# Minibinder substitutions against a bacterial C-type lysozyme inhibitor domain

An arginine in a short loop of the target, a bacterial C-type lysozyme inhibitor domain-containing protein, lay against two helices of the starting 90-residue minibinder. The structures and binding outcomes described here were all computed, with no experimental measurements behind them.

Target sequence: MLKTIPILLAFGLISGPALAAQMEMSCENPRREYLATFDETTNTFKVQAEGADSFYIIKRIEDDGNGLILRGKTIKGGPDFAAYLGAKKRIEFIDGGEVIQTDPCK

Starting binder: MEEEIKKIRRENYKLMRKIDEIIIKIKELVKDPESRKIYESLRRRAFPPYPGNFQPEFSDEEVLKKLKEYKKELEEIKKELEELKKKLEQ

The two are predicted to dock like this:
Amino acid sequence: MLKTIPILLAFGLISGPALAAQMEMSCENPRREYLATFDETTNTFKVQAEGADSFYIIKRIEDDGNGLILRGKTIKGGPDFAAYLGAKKRIEFIDGGEVIQTDPCK
Amino acid sequence: MEEEIKKIRRENYKLMRKIDEIIIKIKELVKDPESRKIYESLRRRAFPPYPGNFQPEFSDEEVLKKLKEYKKELEEIKKELEELKKKLEQ
């Protein structure tokens, strides 16, 4: 079943093959264990927990010398986020400029 | 309406933090299969249920409605976790 738009339009082309362009982390908080995946080719950040997928909106990608930091918004009505994909992998959730929760990742 | 959304959002993260505190306290007390099943169900329910970020047409009214619905769910989960905690600490 090929209902998705052909990703041959992945004209981002500054990325290598899709598998090489994915960065996956295993994250947790007291409530859930989940996977967080940055796909550089499609510029998407997906959070997957049992039976539920969410895509966060990436507004900015930074590099602080220790690795990539993705910054943006979770869902409408939810907090902002910062995902640290390098050393000290984690996702910070931000409301009103304040970090309200930090989920360690590995 | 923006201020009301912000208020409920902040209330929800306070509830989530209280839920997390309870979970941390009872995590090692949940030994038997029946309590484990209840515990895991409550944890799963507490994960934010919002759909992905492709809901650009949500009005402020719809966002507020969803936040209030989520608040009620978190309150219920917190109550059920407190009941489980009492049972485990007997």

That arginine, target R31, was surrounded by binder M16, I19, D20 and I23 in helix 1 and R43 and A46 in helix 2. The binder's following loop and helix 3 reached target F55, I75 and K76. Below, target residues are labelled as such, and all others belong to the binder. Each variant was made from the best design so far and compared with it.

Variant 1. R10A/V63K was predicted to bind much more weakly than the start. In helix 1, R10 had formed a salt bridge with target D95, whereas alanine made no steady contact. In helix 3, V63 had packed against target K76, which the new lysine hardly reached, perhaps because like charges repel. The pose also shifted, and the F58 backbone lost its hydrogen bond to target K76. Either substitution could have been responsible, and neither was kept.

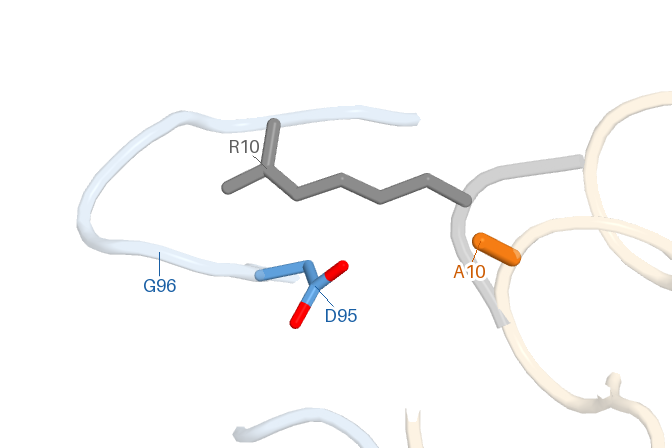
R10A is shown near target D95 and G96, with the old side chain gray, the new one orange and target residues blue. Each close-up shows one of several predicted models, with close polar atoms joined by dashes; the discussion ignores those that don't recur across predictions.

Variant 2. G52S/Q55N was predicted to be neutral and was not kept. Both positions lay in the loop. Serine, like G52, only grazed target S54 and I75, while asparagine lost the faint contact of Q55 with target K76. There was apparently little interaction to lose here in this design.

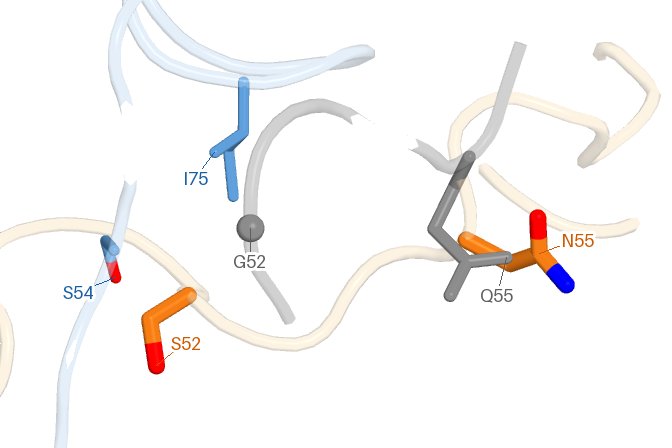
G52S/Q55N is shown with target S54 and I75, the old binder superimposed on the new pose.

Variant 3. R9E/R43Q was a poorer predicted binder and was discarded. In helix 1, R9 had rested on target G77 and G78 and paired with target D95. Glutamate lay against target G78 and P79 without that salt bridge. Q43 preserved the hydrogen bonds to the backbone of target P30 and R31 but lost the bridge to target E33, and the pose shifted. Removing positive partners from two target acids plausibly explained the result.

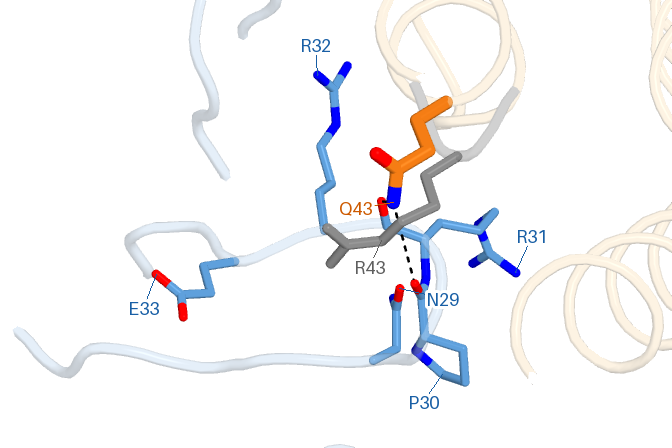
R43Q is shown beside target P30, R31 and E33.

Variant 4. For I24M/R44Q the predicted effect was negative, so the start was retained. Methionine in helix 1 covered target P30 as I24 had. In helix 2, neutral glutamine left only a marginal contact where R44 had formed a salt bridge with target E50. The lost charge pair seemed the likelier cause, although it was not tested alone.

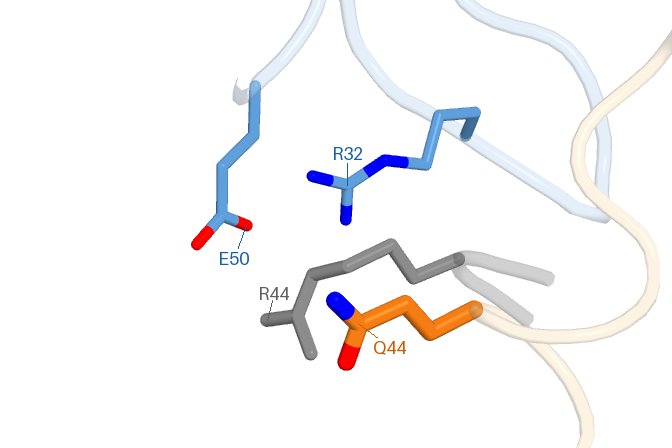
R44Q is shown with target R32 and E50.

Variant 5. Y13A/A46K was predicted to be deleterious and was dropped. The Y13 ring in helix 1 had packed against hydrophobic target I100, which alanine scarcely reached. A46 had fitted against target R31, while the long, positive lysine found no stable partner. New contacts elsewhere did not compensate: R9 with target P79, P49 with target A49, and a hydrogen bond from the F47 backbone to target R32.

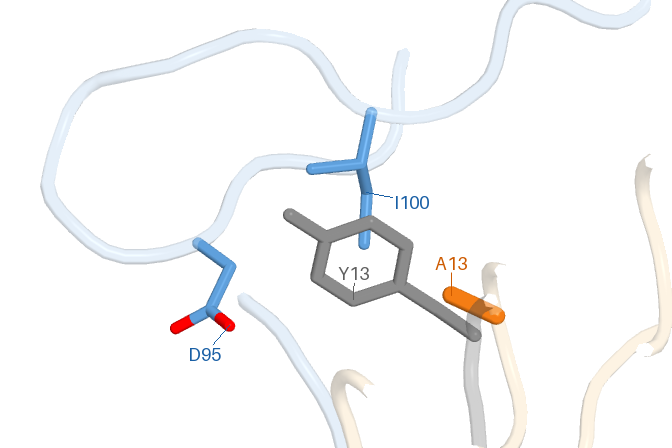
Y13A is shown with target D95 and I100.

Variant 6. With R9E/Y13A, predicted binding was far weaker, and the pair was rejected. E9 again met target G78 and P79 and lost the salt bridge to target D95, while A13 gave up most of the contact with target I100. These positions lie one helical turn apart, so changing both may have loosened this end of helix 1.

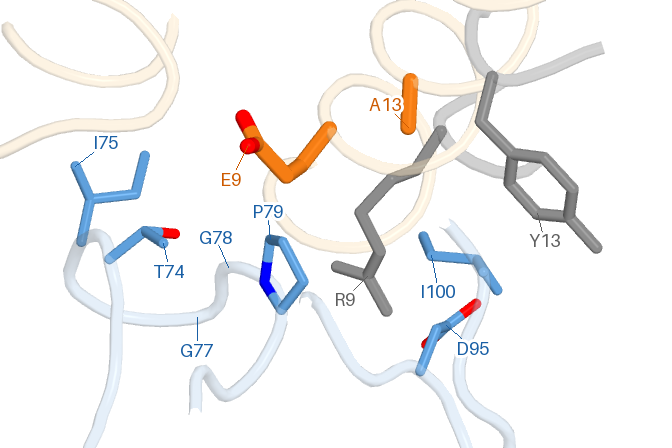
R9E/Y13A is shown with target G77, G78, P79, D95 and I100.

Variant 7. D20N/A46L was predicted to be strongly deleterious and was not kept. D20 had packed against target P30 and R31 and formed a salt bridge with the arginine, which A46 also touched. The variant could not be placed reliably on the target, so its contacts were unknown. Removing the arginine's countercharge, crowding it with leucine, or both could have been the cause.

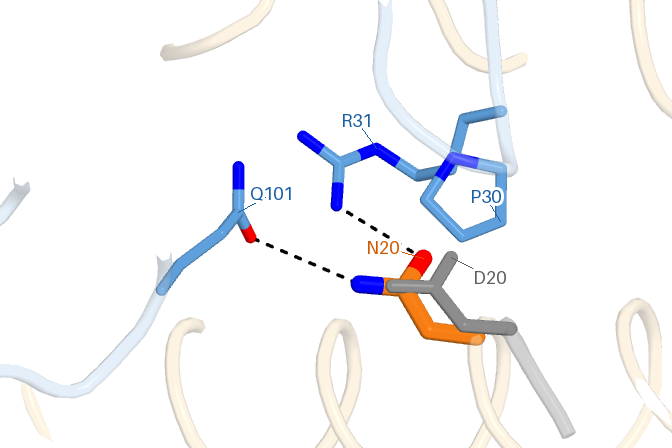
D20N is shown with target P30, R31 and Q101.

Variant 8. F47W/F58D left predicted binding about the same and was not adopted. In the loop, F47 had lain against target R32, Y34 and A49, and tryptophan kept the first two. D58 retained the hydrogen bond to target K76, consistent with a bond made by the binder's backbone. P51 also gained packing with target S54. Neither phenylalanine appeared essential.

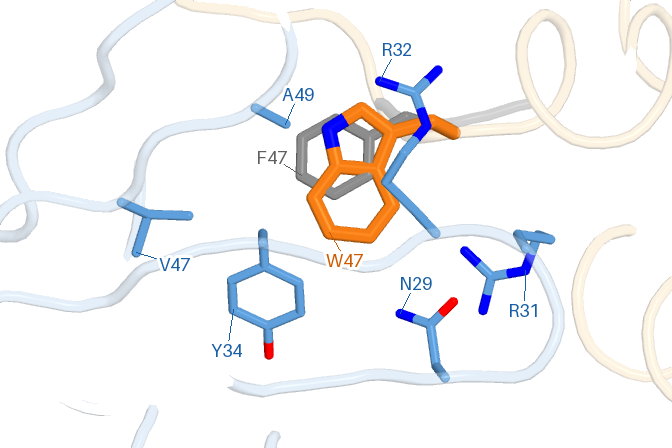
F47W is shown with target R31, R32, Y34 and A49.

Variant 9. R43Y/R44K was a much poorer predicted binder and was discarded. Tyrosine still leaned on target R31 but lost the salt bridge to target E33 and the hydrogen bonds to the backbone of target P30 and R31. K44, although positive, only brushed target R32 and E50 and formed no bridge. Arginine's reach and multiple hydrogen-bond donors probably suited this polar patch.

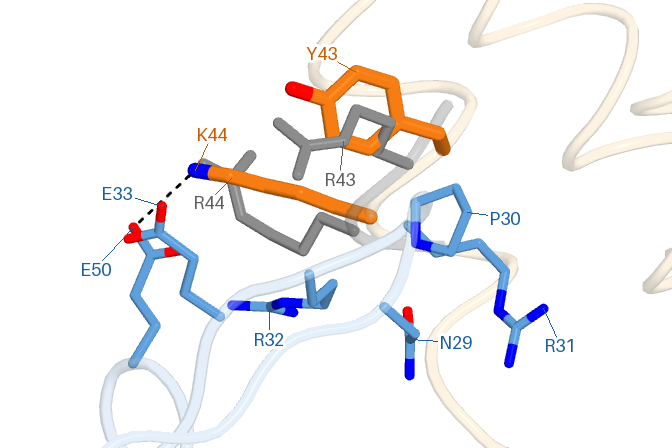
R43Y/R44K is shown with target P30, R31, R32, E33 and E50.

Variant 10. R43Y/N53I was predicted to bind more weakly, leaving the start as the best design so far. Y43 again kept its packing without the polar contacts. In the loop, N53 had shared a backbone hydrogen bond with target F55, whereas isoleucine merely skimmed target I75. A46 also came away from target R31. The cost could not be divided between the substitutions.

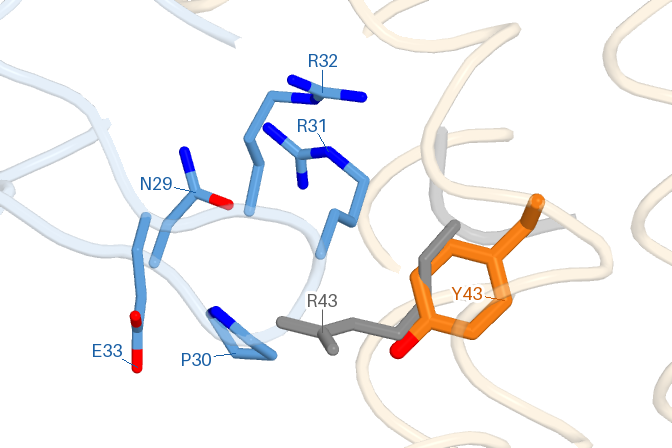
R43Y is shown beside target N29 through E33.

Variant 11. R9K/M16I was predicted to bind more tightly and became the best design so far. Lysine kept the salt bridge to target D95 and the packing with target G77, though not with target G78. Isoleucine sat against target R31 as methionine had. Both substitutions preserved the character of their positions, one positive and one hydrophobic, and the contacts did not explain the gain.

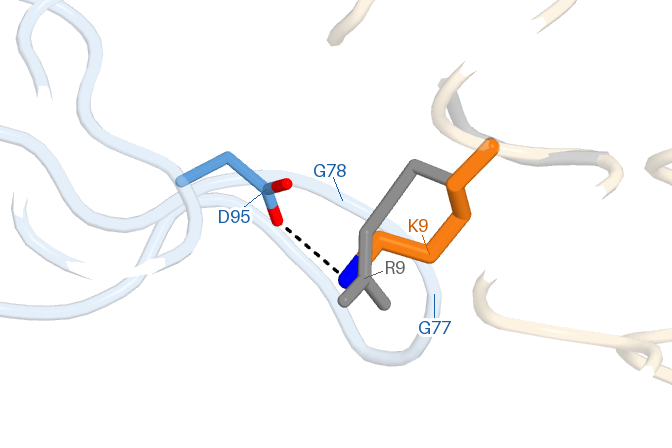
R9K is shown with target G77, G78 and D95.

Variant 12. The predicted effect of I16L/F47L was negative, and it was dropped. L16 packed against target R31 as I16 had. F47 had only light contact with target R31 and R32 in the best design so far, and leucine packed more fully against target R32. With no evident loss of contact, the reason remained unclear.

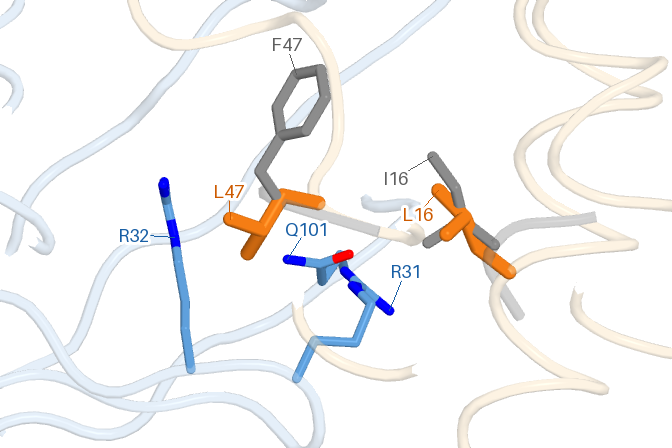
I16L/F47L is shown with target R31, R32 and Q101.

Variant 13. Y13L/L67T gave weaker predicted binding and was not kept. Y13 had by then spread across target P79, D95 and I100, of which leucine reached only the last. In helix 3, threonine lost the slight contact of L67 with target G77. Together with the Y13A variants, this suggested that a broad ring suited position 13, although that position was never changed alone.

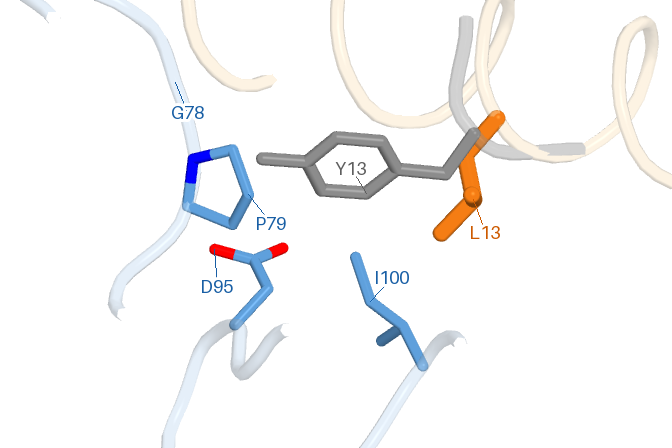
Y13L is shown with target G78, P79, D95 and I100.

Variant 14. R44Q/L67S was predicted to be deleterious and was rejected. Glutamine again lost the salt bridge to target E50, only grazing it and target R32. Serine lost the marginal contact with target G77. The missing bridge was a plausible cause, but a small polar residue at 67 might also have disturbed the binder's own packing.

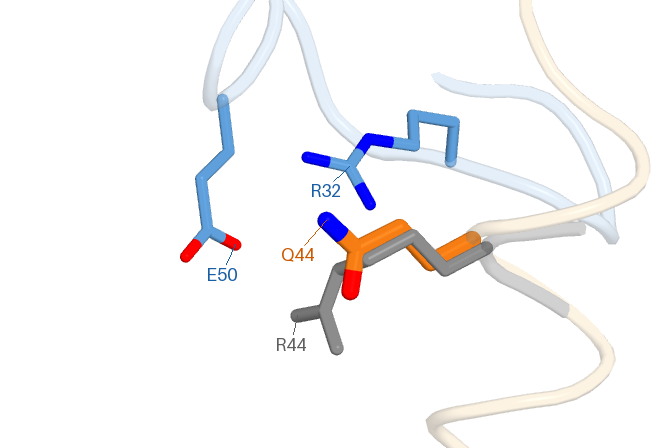
R44Q is shown beside target R32 and E50.

Variant 15. P51I/V63I was predicted to be neutral and was not carried forward. Loop residue P51 had lightly touched target S54 and I75, and isoleucine added only a faint contact with target D53. I63 packed against target K76 as valine had, suggesting that either branched side chain served. Elsewhere, R44 approached the like-charged target R32 and Y13 left target P79, without a clear net cost.

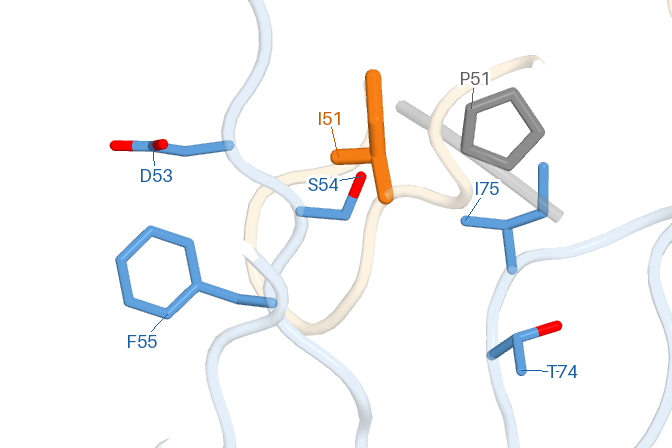
P51I is shown with target D53, S54 and I75, the old binder superimposed on the new pose.

Variant 16. F47A/Q55P was a better predicted binder and became the best design so far. Alanine packed against target R32, which the larger ring had only brushed. Proline lightly touched target I75 as well as target K76, which Q55 had grazed. Nearby, N53 gained a hydrogen bond to the backbone of target I75, and F54 gained packing and a backbone hydrogen bond with target K76, although Y13 left target P79. Less bulk at 47, a stiffer backbone at 55, or both may have helped seat the loop.

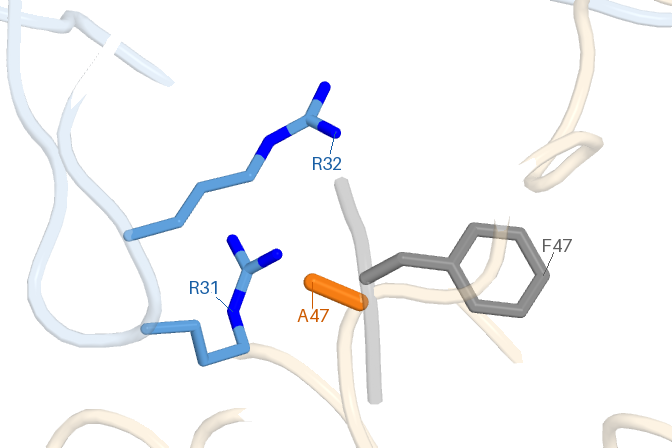
F47A is shown with target R31 and R32.

Variant 17. R17T/G52A was predicted to bind far more weakly and was discarded. In helix 1, R17 had hydrogen-bonded to the backbone of target I100, while the shorter threonine made no lasting contact. G52 had shared a backbone hydrogen bond with target G78, but alanine only skimmed target S54 and I75. Hydrogen bonds from N53 to target F55 and I75, and from F54 to target K76, also disappeared. Since serine was tolerated at 52 in variant 2, any need for glycine probably arose with the loop's newer arrangement, and R17T may have shared the blame.

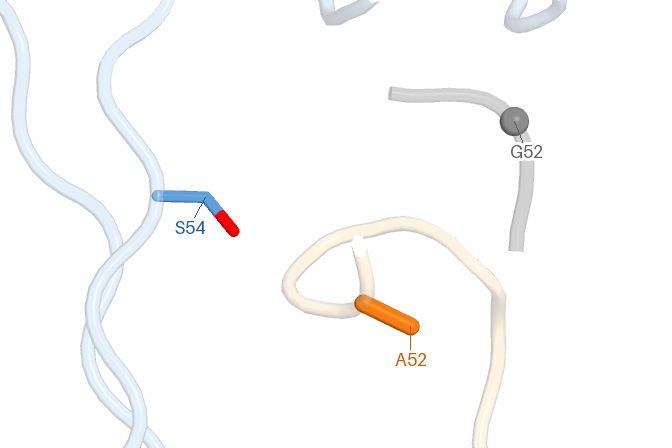
G52A is shown with target S54, the old binder superimposed on the new pose.

The overall best was variant 16, which carried R9K/M16I/F47A/Q55P and was a far better predicted binder than the start, with a confidently modelled interface.

Final binder: MEEEIKKIKRENYKLIRKIDEIIIKIKELVKDPESRKIYESLRRRAAPPYPGNFPPEFSDEEVLKKLKEYKKELEEIKKELEELKKKLEQ

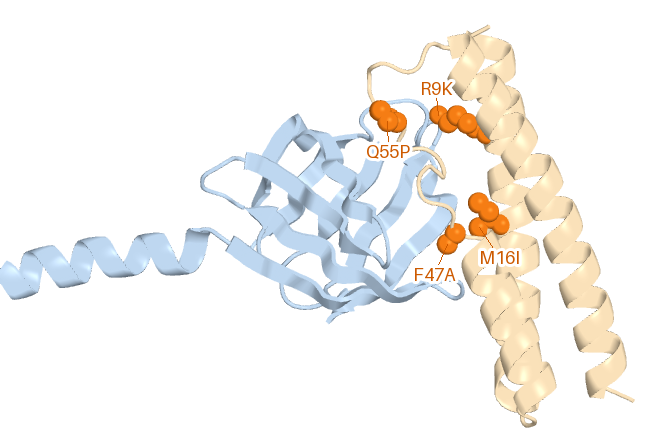
The whole final complex is shown with the target pale blue, the binder pale orange and side chains that differ from the start as orange spheres.

Because substitutions came in pairs, preferences at single positions remained inferences. Around target P30 and R31, the predictions favored an acidic D20, a small A46 and hydrophobic packing from I16, I23 and I24. They favored a positive partner for each of three target acids: lysine or arginine at 9 for target D95, R43 for target E33 and R44 for target E50. Near target I100, they favored an aromatic Y13 and a long hydrogen-bond donor at 17.

In the loop, the favored combination was a small A47, G52 and P55, with G52, N53, F54 and F58 hydrogen-bonding to target F55, I75, K76 and G78, largely through backbone atoms. Valine or isoleucine at 63 suited target K76. The predictions argued against breaking the salt bridges, shrinking Y13, enlarging A46, placing lysine at 63 or polar residues at 67, and disturbing the loop's hydrogen bonds.